Engineer: The target is hydroxymyristoyl-ACP dehydratase from Histophilus somni.

Target sequence: MQSEPVQNPIWLSETQEENVQIFRAKVPPDLCYFKGHFANFPLVPGVVELQWVKEKIDAYFGKEMQMNRIDNLKFQKFLRPNDEFELILKWEENKNRIGFQLKTEGEMCASGFVIFKNG

Starting minibinder: VNEEDYMTKEEKARLERLARKVEETGRLTEDEQQFVILLLLRIKDALPKARLRYVHAADIAIRRVQ

Predicted complex (target, then binder):
Amino acid sequence: MQSEPVQNPIWLSETQEENVQIFRAKVPPDLCYFKGHFANFPLVPGVVELQWVKEKIDAYFGKEMQMNRIDNLKFQKFLRPNDEFELILKWEENKNRIGFQLKTEGEMCASGFVIFKNG
Amino acid sequence: VNEEDYMTKEEKARLERLARKVEETGRLTEDEQQFVILLLLRIKDALPKARLRYVHAADIAIRRVQ
Repeated sequence: MQSEPVQNPIWLSETQEENVQIFRAKVPPDLCYFKGHFANFPLVPGVVELQWVKEKIDAYFGKEMQMNRIDNLKFQKFLRPNDEFELILKWEENKNRIGFQLKTEGEMCASGFVIFKNG
Repeated sequence: VNEEDYMTKEEKARLERLARKVEETGRLTEDEQQFVILLLLRIKDALPKARLRYVHAADIAIRRVQ
């Protein structure tokens, strides 16, 4: 067994209601992305939050999806070690996109719309 | 750890230039942000240590535009 860097949150639960999926998770205190970001203020980088979104999108479709762009991308509240958060995905079939939100204690951390390539 | 397996020389050069731009100015255009974000998401498993610098630089630029 090889030691690998911790890249993912601790997934706690998931629920699905029609075209909406809600995942609850916890930020692991040993997330590898905290190294150097920042010495006294470990914060989850926004790109890492998007990695977690992409992972769940790919799982929803059962394959790796080809992203074209992320519209209306916004980052607000930072996620810190041990924070619990929700990742909310909403599939909008007629627009071929997924809206996402990450929230902690009801406050927005990140949001946007993933637009896929036609193919 | 072979970067050519995950991105082209042109992509790597552009990523390095944009990382320096962020380190010097703190800013990227919207198109530059999309390039960096989408490239980093594509290579998330490939080069974790080298990728860390780019992830941190991207975070600075993304949050400043907000």

Analyst: Every structure and binding outcome here is a computed prediction, not a measurement.

Engineer: What does L41Q, in the binder's second helix, do?

Analyst: It ranks far worse than the start. Leucine rests against target L50 and Q51, and with glutamine the binder cannot be placed reliably. A polar amide is probably a poor substitute in that hydrophobic contact, so the start remains the working design.

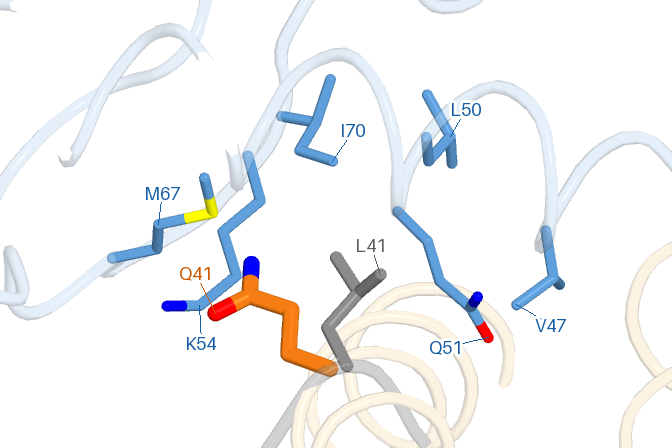
L41Q laid onto the earlier pose near target L50, Q51 and K54, with the old side chain gray, the new one orange and target residues blue. In every panel, a dashed line is a polar contact in that particular model; the text follows the consensus of the predictions, so the two can differ.

Engineer: And Q34W, earlier in that helix?

Analyst: Predicted binding is much weaker, so Q34 stays. Glutamine lies against target R69 and hydrogen-bonds to the I70 backbone. The mutant's placement is uncertain, but a bulky indole may be unable to reproduce the amide's bonding geometry.

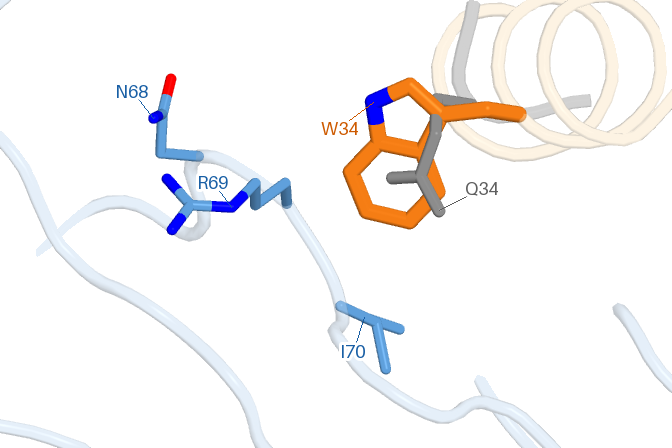
Q34W beside target N68, R69 and I70.

Engineer: How does L41A fare?

Analyst: It is predicted to be very harmful and is dropped. No dependable bound arrangement emerges. Alanine is nonpolar and suits a helix, but is presumably too short to reach target L50 and Q51 as leucine does.

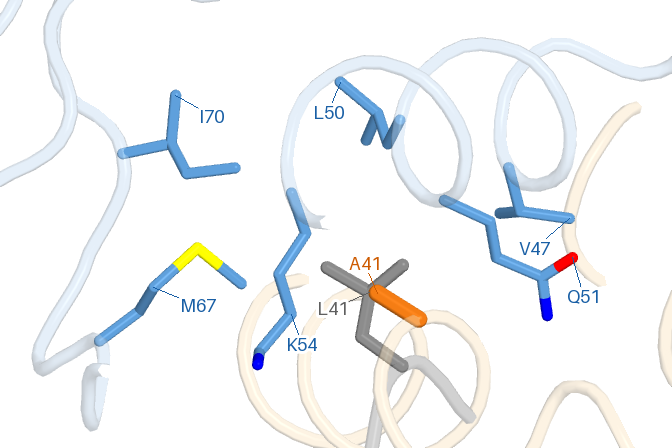
L41A with target L50, Q51 and M67.

Engineer: What about L41F?

Analyst: This mutant also ranks far below the working design, and its position on the target is unresolved. Phenylalanine is hydrophobic but flat and larger, which suggests that the spot by target L50 and Q51 is selective about shape. Leucine stays.

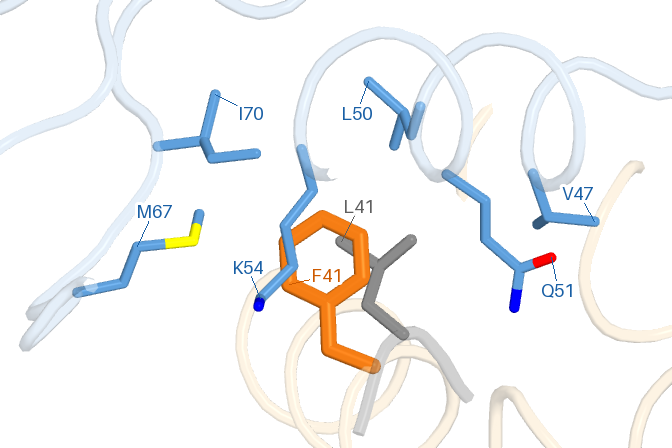
L41F among target V47, L50, Q51 and I70.

Engineer: In the binder's third helix, what comes of R63L?

Analyst: It is expected to reduce affinity, so arginine remains. Leucine keeps the packing against target F75 and F78, but gives up the salt bridge to E49 and the hydrogen bond to the V44 backbone. A new contact between binder I60 and target F38 apparently fails to compensate.

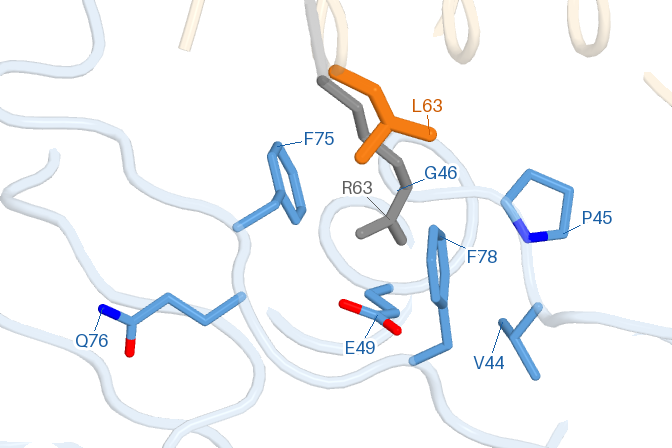
R63L near target V44, E49, F75 and F78.

Engineer: And D59P, a turn earlier?

Analyst: It ranks far worse and is discarded. Aspartate touches target P45 and hydrogen-bonds to H37 and the G46 backbone. The mutant has no trustworthy docked structure; proline removes the carboxylate and may also distort the helix.

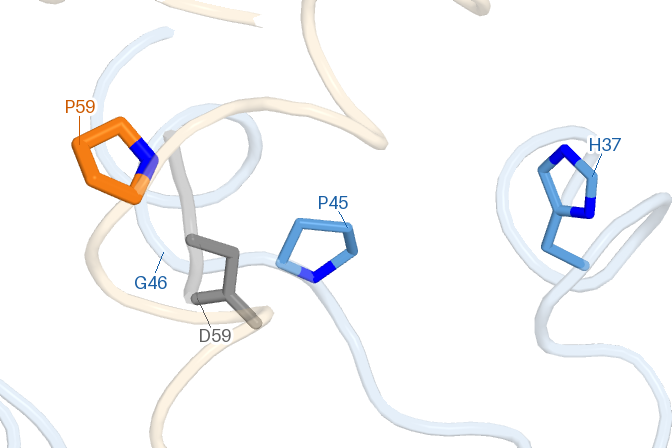
D59P with target H37, P45 and G46.

Engineer: What happens with L38F, in the second helix?

Analyst: Predicted binding is weaker, so L38 is retained. Leucine meets target M67, while phenylalanine also spreads over N68, R69 and I70, and binder P48 picks up target P5 and C32. However, binder E30 now approaches target D71. Repulsion between those acids could outweigh the extra packing.

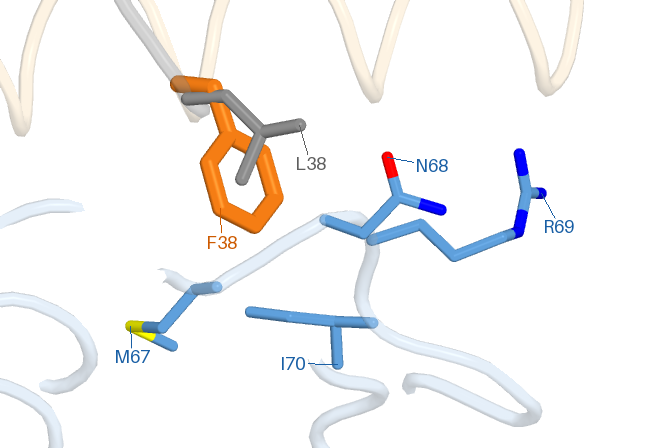
L38F alongside target M67, N68, R69 and I70.

Engineer: How about H56L, in the third helix?

Analyst: It is predicted to be harmless, but offers no gain and is not adopted. Leucine still touches target H37, while losing histidine's contact with G36 and its hydrogen bond to the Y33 backbone. That bond seems dispensable here.

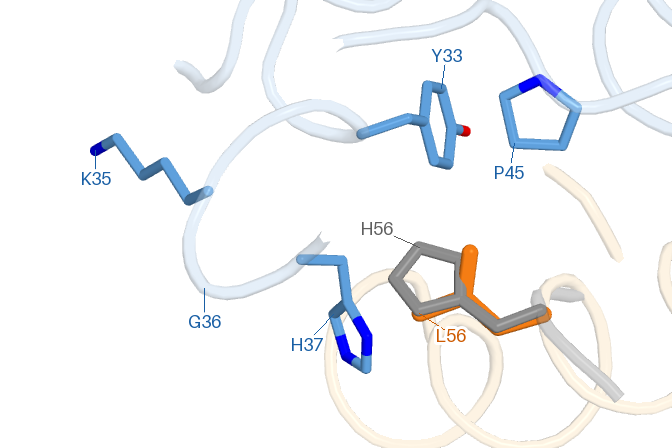
H56L near target Y33, G36 and H37.

Engineer: What does R51N do, earlier in that helix?

Analyst: The ranking is about the same, and the working design is unchanged. Arginine hydrogen-bonds to target Y33 and Q51, whereas asparagine makes no lasting contact. Those bonds may add little because water can satisfy the same groups.

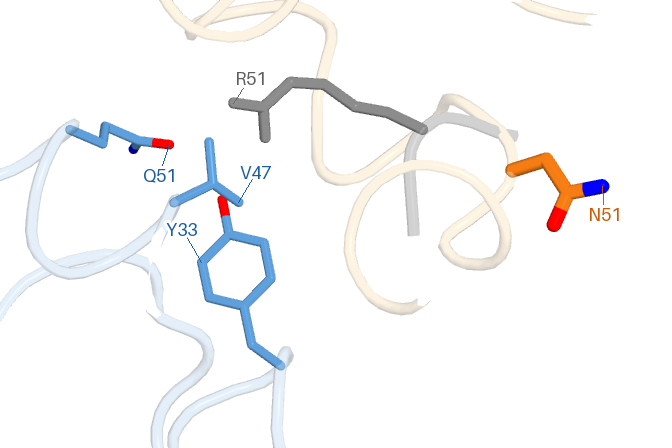
R51N with target Y33, V47 and Q51.

Engineer: And R51Y?

Analyst: This swap is expected to enhance affinity, and it joins the working design. Tyrosine trades arginine's hydrogen bonds for packing against target Y33, V47 and Q51, a partly hydrophobic patch that plausibly suits a ring. Binder K44 also gains a hydrogen bond to target Q7, and binder I62 reaches target G46.

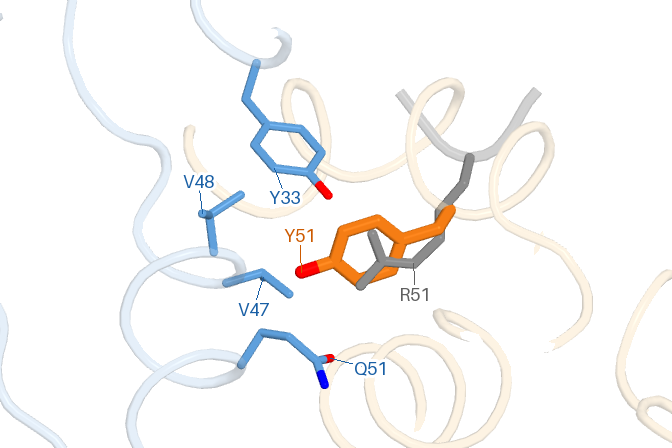
R51Y among target Y33, V47, V48 and Q51.

Engineer: With that tyrosine in place, what about P48E, also in the third helix?

Analyst: Predicted binding is far weaker, so proline stays. P48 only grazes target Q7, and the mutant cannot be positioned with confidence, so the contacts don't explain the drop. Proline's rigidity might help set the binder's local shape.

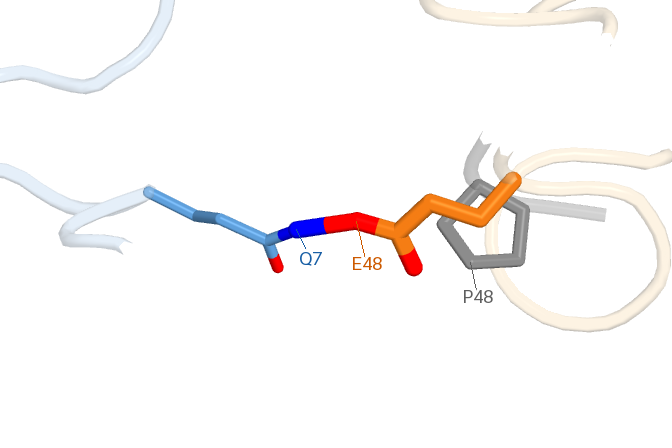
P48E beside target Q7.

Engineer: How does L41W compare with the working design?

Analyst: It ranks worse and is set aside. Leucine now touches target L50, Q51 and K54; tryptophan keeps those, adds M67 and I70, and hydrogen-bonds to the L50 backbone. Binder I37 and I62 gain contacts too, but binder Y51 loses target V47 and Q51. The large ring may fit at its neighbour's expense.

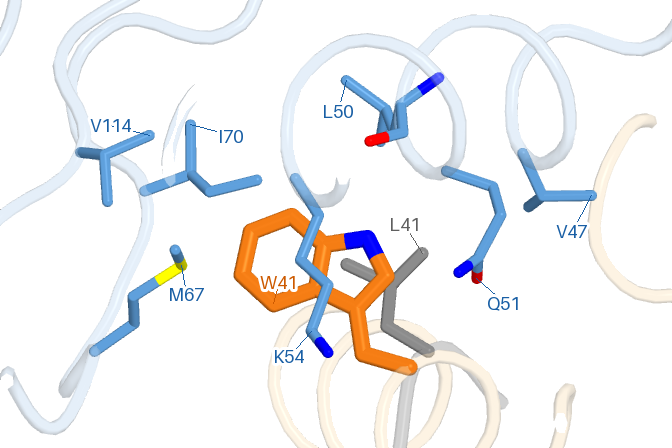
L41W with target L50, Q51, K54, M67 and I70.

Engineer: What is the result for D59T?

Analyst: It is predicted to be harmful, so aspartate remains. Threonine still meets target P45 and bonds to the G46 backbone, adding a bond to the V47 backbone, but loses the one to H37. Binder H56 also loses target G36, and binder R63 its bond to the target V44 backbone. Together these losses may outweigh the gain.

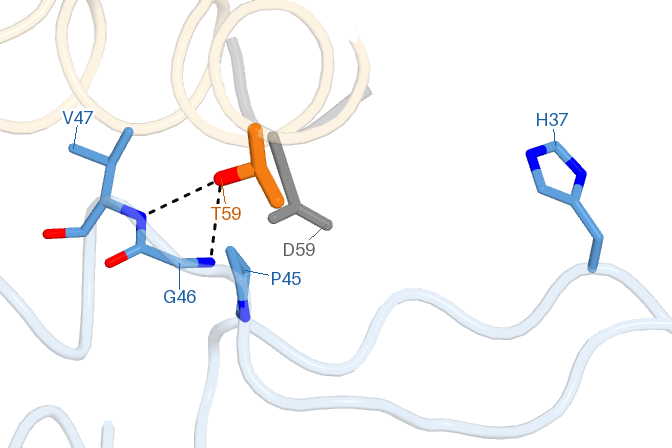
D59T near target H37, P45, G46 and V47.

Engineer: And K44I, in the second helix?

Analyst: It is expected to reduce affinity sharply, and lysine is kept. Isoleucine preserves the contact with target Q51 but cannot form the salt bridge to E55 or the hydrogen bond to Q7. Those polar losses seem the likeliest cause, although binder H56 also loses target G36 while binder I62 gains target V47.

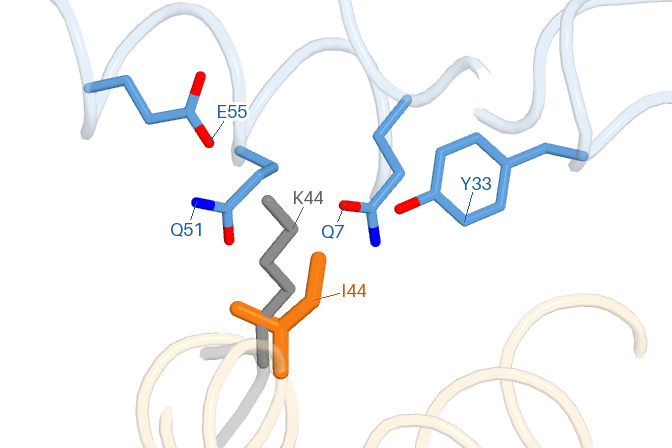
K44I with target Q7, Q51 and E55.

Engineer: What does L52Y do in the third helix?

Analyst: Predicted binding is essentially unchanged, so leucine stays. Both side chains lean on target Y33, and tyrosine adds C32. Meanwhile binder H56 and I62 lose target G36 and G46, respectively, perhaps cancelling any benefit.

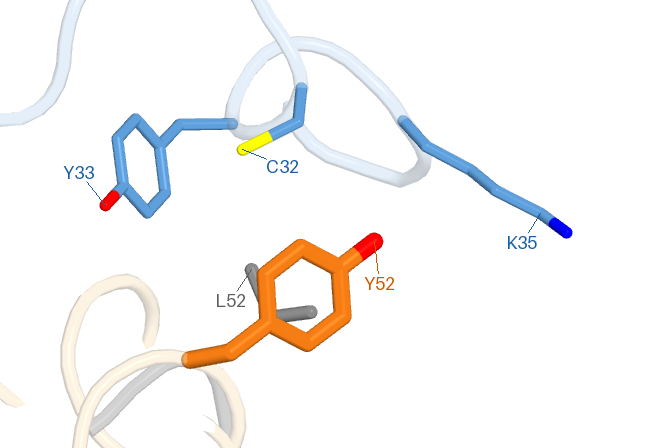
L52Y beside target C32, Y33 and K35.

Engineer: How about Q33R, in the second helix?

Analyst: It ranks better and enters the working design. Glutamine has no persistent target contact, whereas arginine lies along target L73 and hydrogen-bonds to its backbone, probably thanks to its longer reach. Binder D45 is also no longer close to the like-charged target E55, which may help. Binder I62 exchanges target G46 for V47, and binder H56 loses target G36.

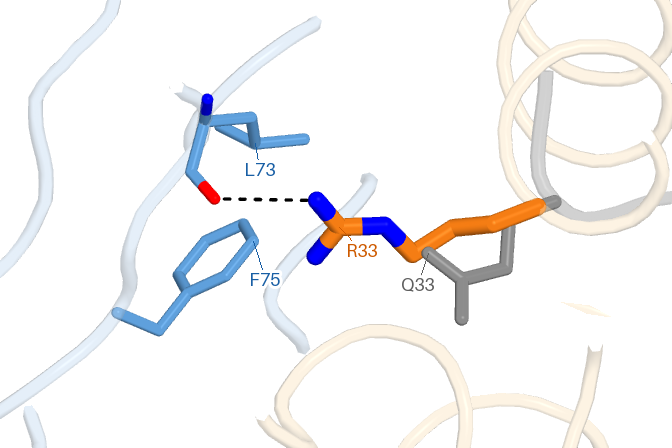
Q33R near target L73 and F75.

Engineer: Which design comes out best overall?

Analyst: Q33R/R51Y, which ranks far better than the start and has a confidently predicted interface.

Final sequence: VNEEDYMTKEEKARLERLARKVEETGRLTEDERQFVILLLLRIKDALPKAYLRYVHAADIAIRRVQ

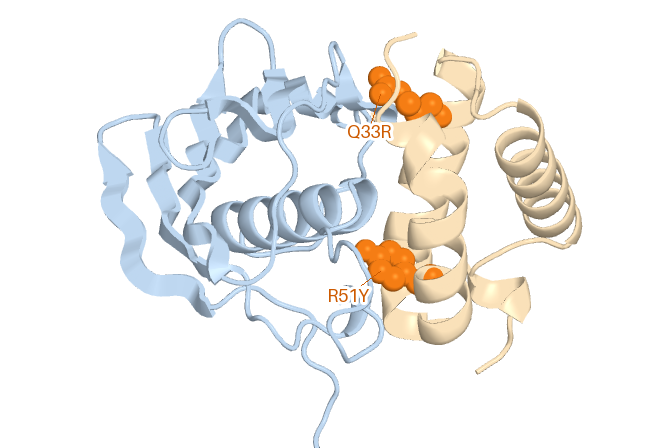
The whole final complex, with the target pale blue, the binder pale orange and the Q33R/R51Y side chains as orange spheres.

Engineer: So what does this target want from a binder?

Analyst: The predictions favor two helices that combine well-fitted hydrophobic packing with specific polar contacts. On the binder's second helix, they prefer leucine at 41, against target L50, Q51 and K54, over the smaller, polar and aromatic alternatives tried, and leucine over phenylalanine at 38. They favor lysine at 44 for target E55 and Q7, with arginine at 33 and glutamine at 34 bonding to the target backbone at L73 and I70.

On the third helix, they favor tyrosine at 51 against target Y33, V47 and V48. Aspartate is preferred at 59, by target P45 and G46, although its bond to target H37 is absent from the final model. Arginine at 63 supplies both a charge for target E49 and packing against F75 and F78. Binder I37, L40, V55 and I62 add hydrophobic contacts but are untested, while positions 52 and 56 each tolerate the swap tried.

The predictions argue against replacing the binder's salt-bridging K44 or R63 with nonpolar residues, and against tryptophan at 34, proline at 59 or glutamate at 48. They also discourage adding bulk at 38 or 41 just to touch more of the target, since a mutant can gain contacts and still rank worse.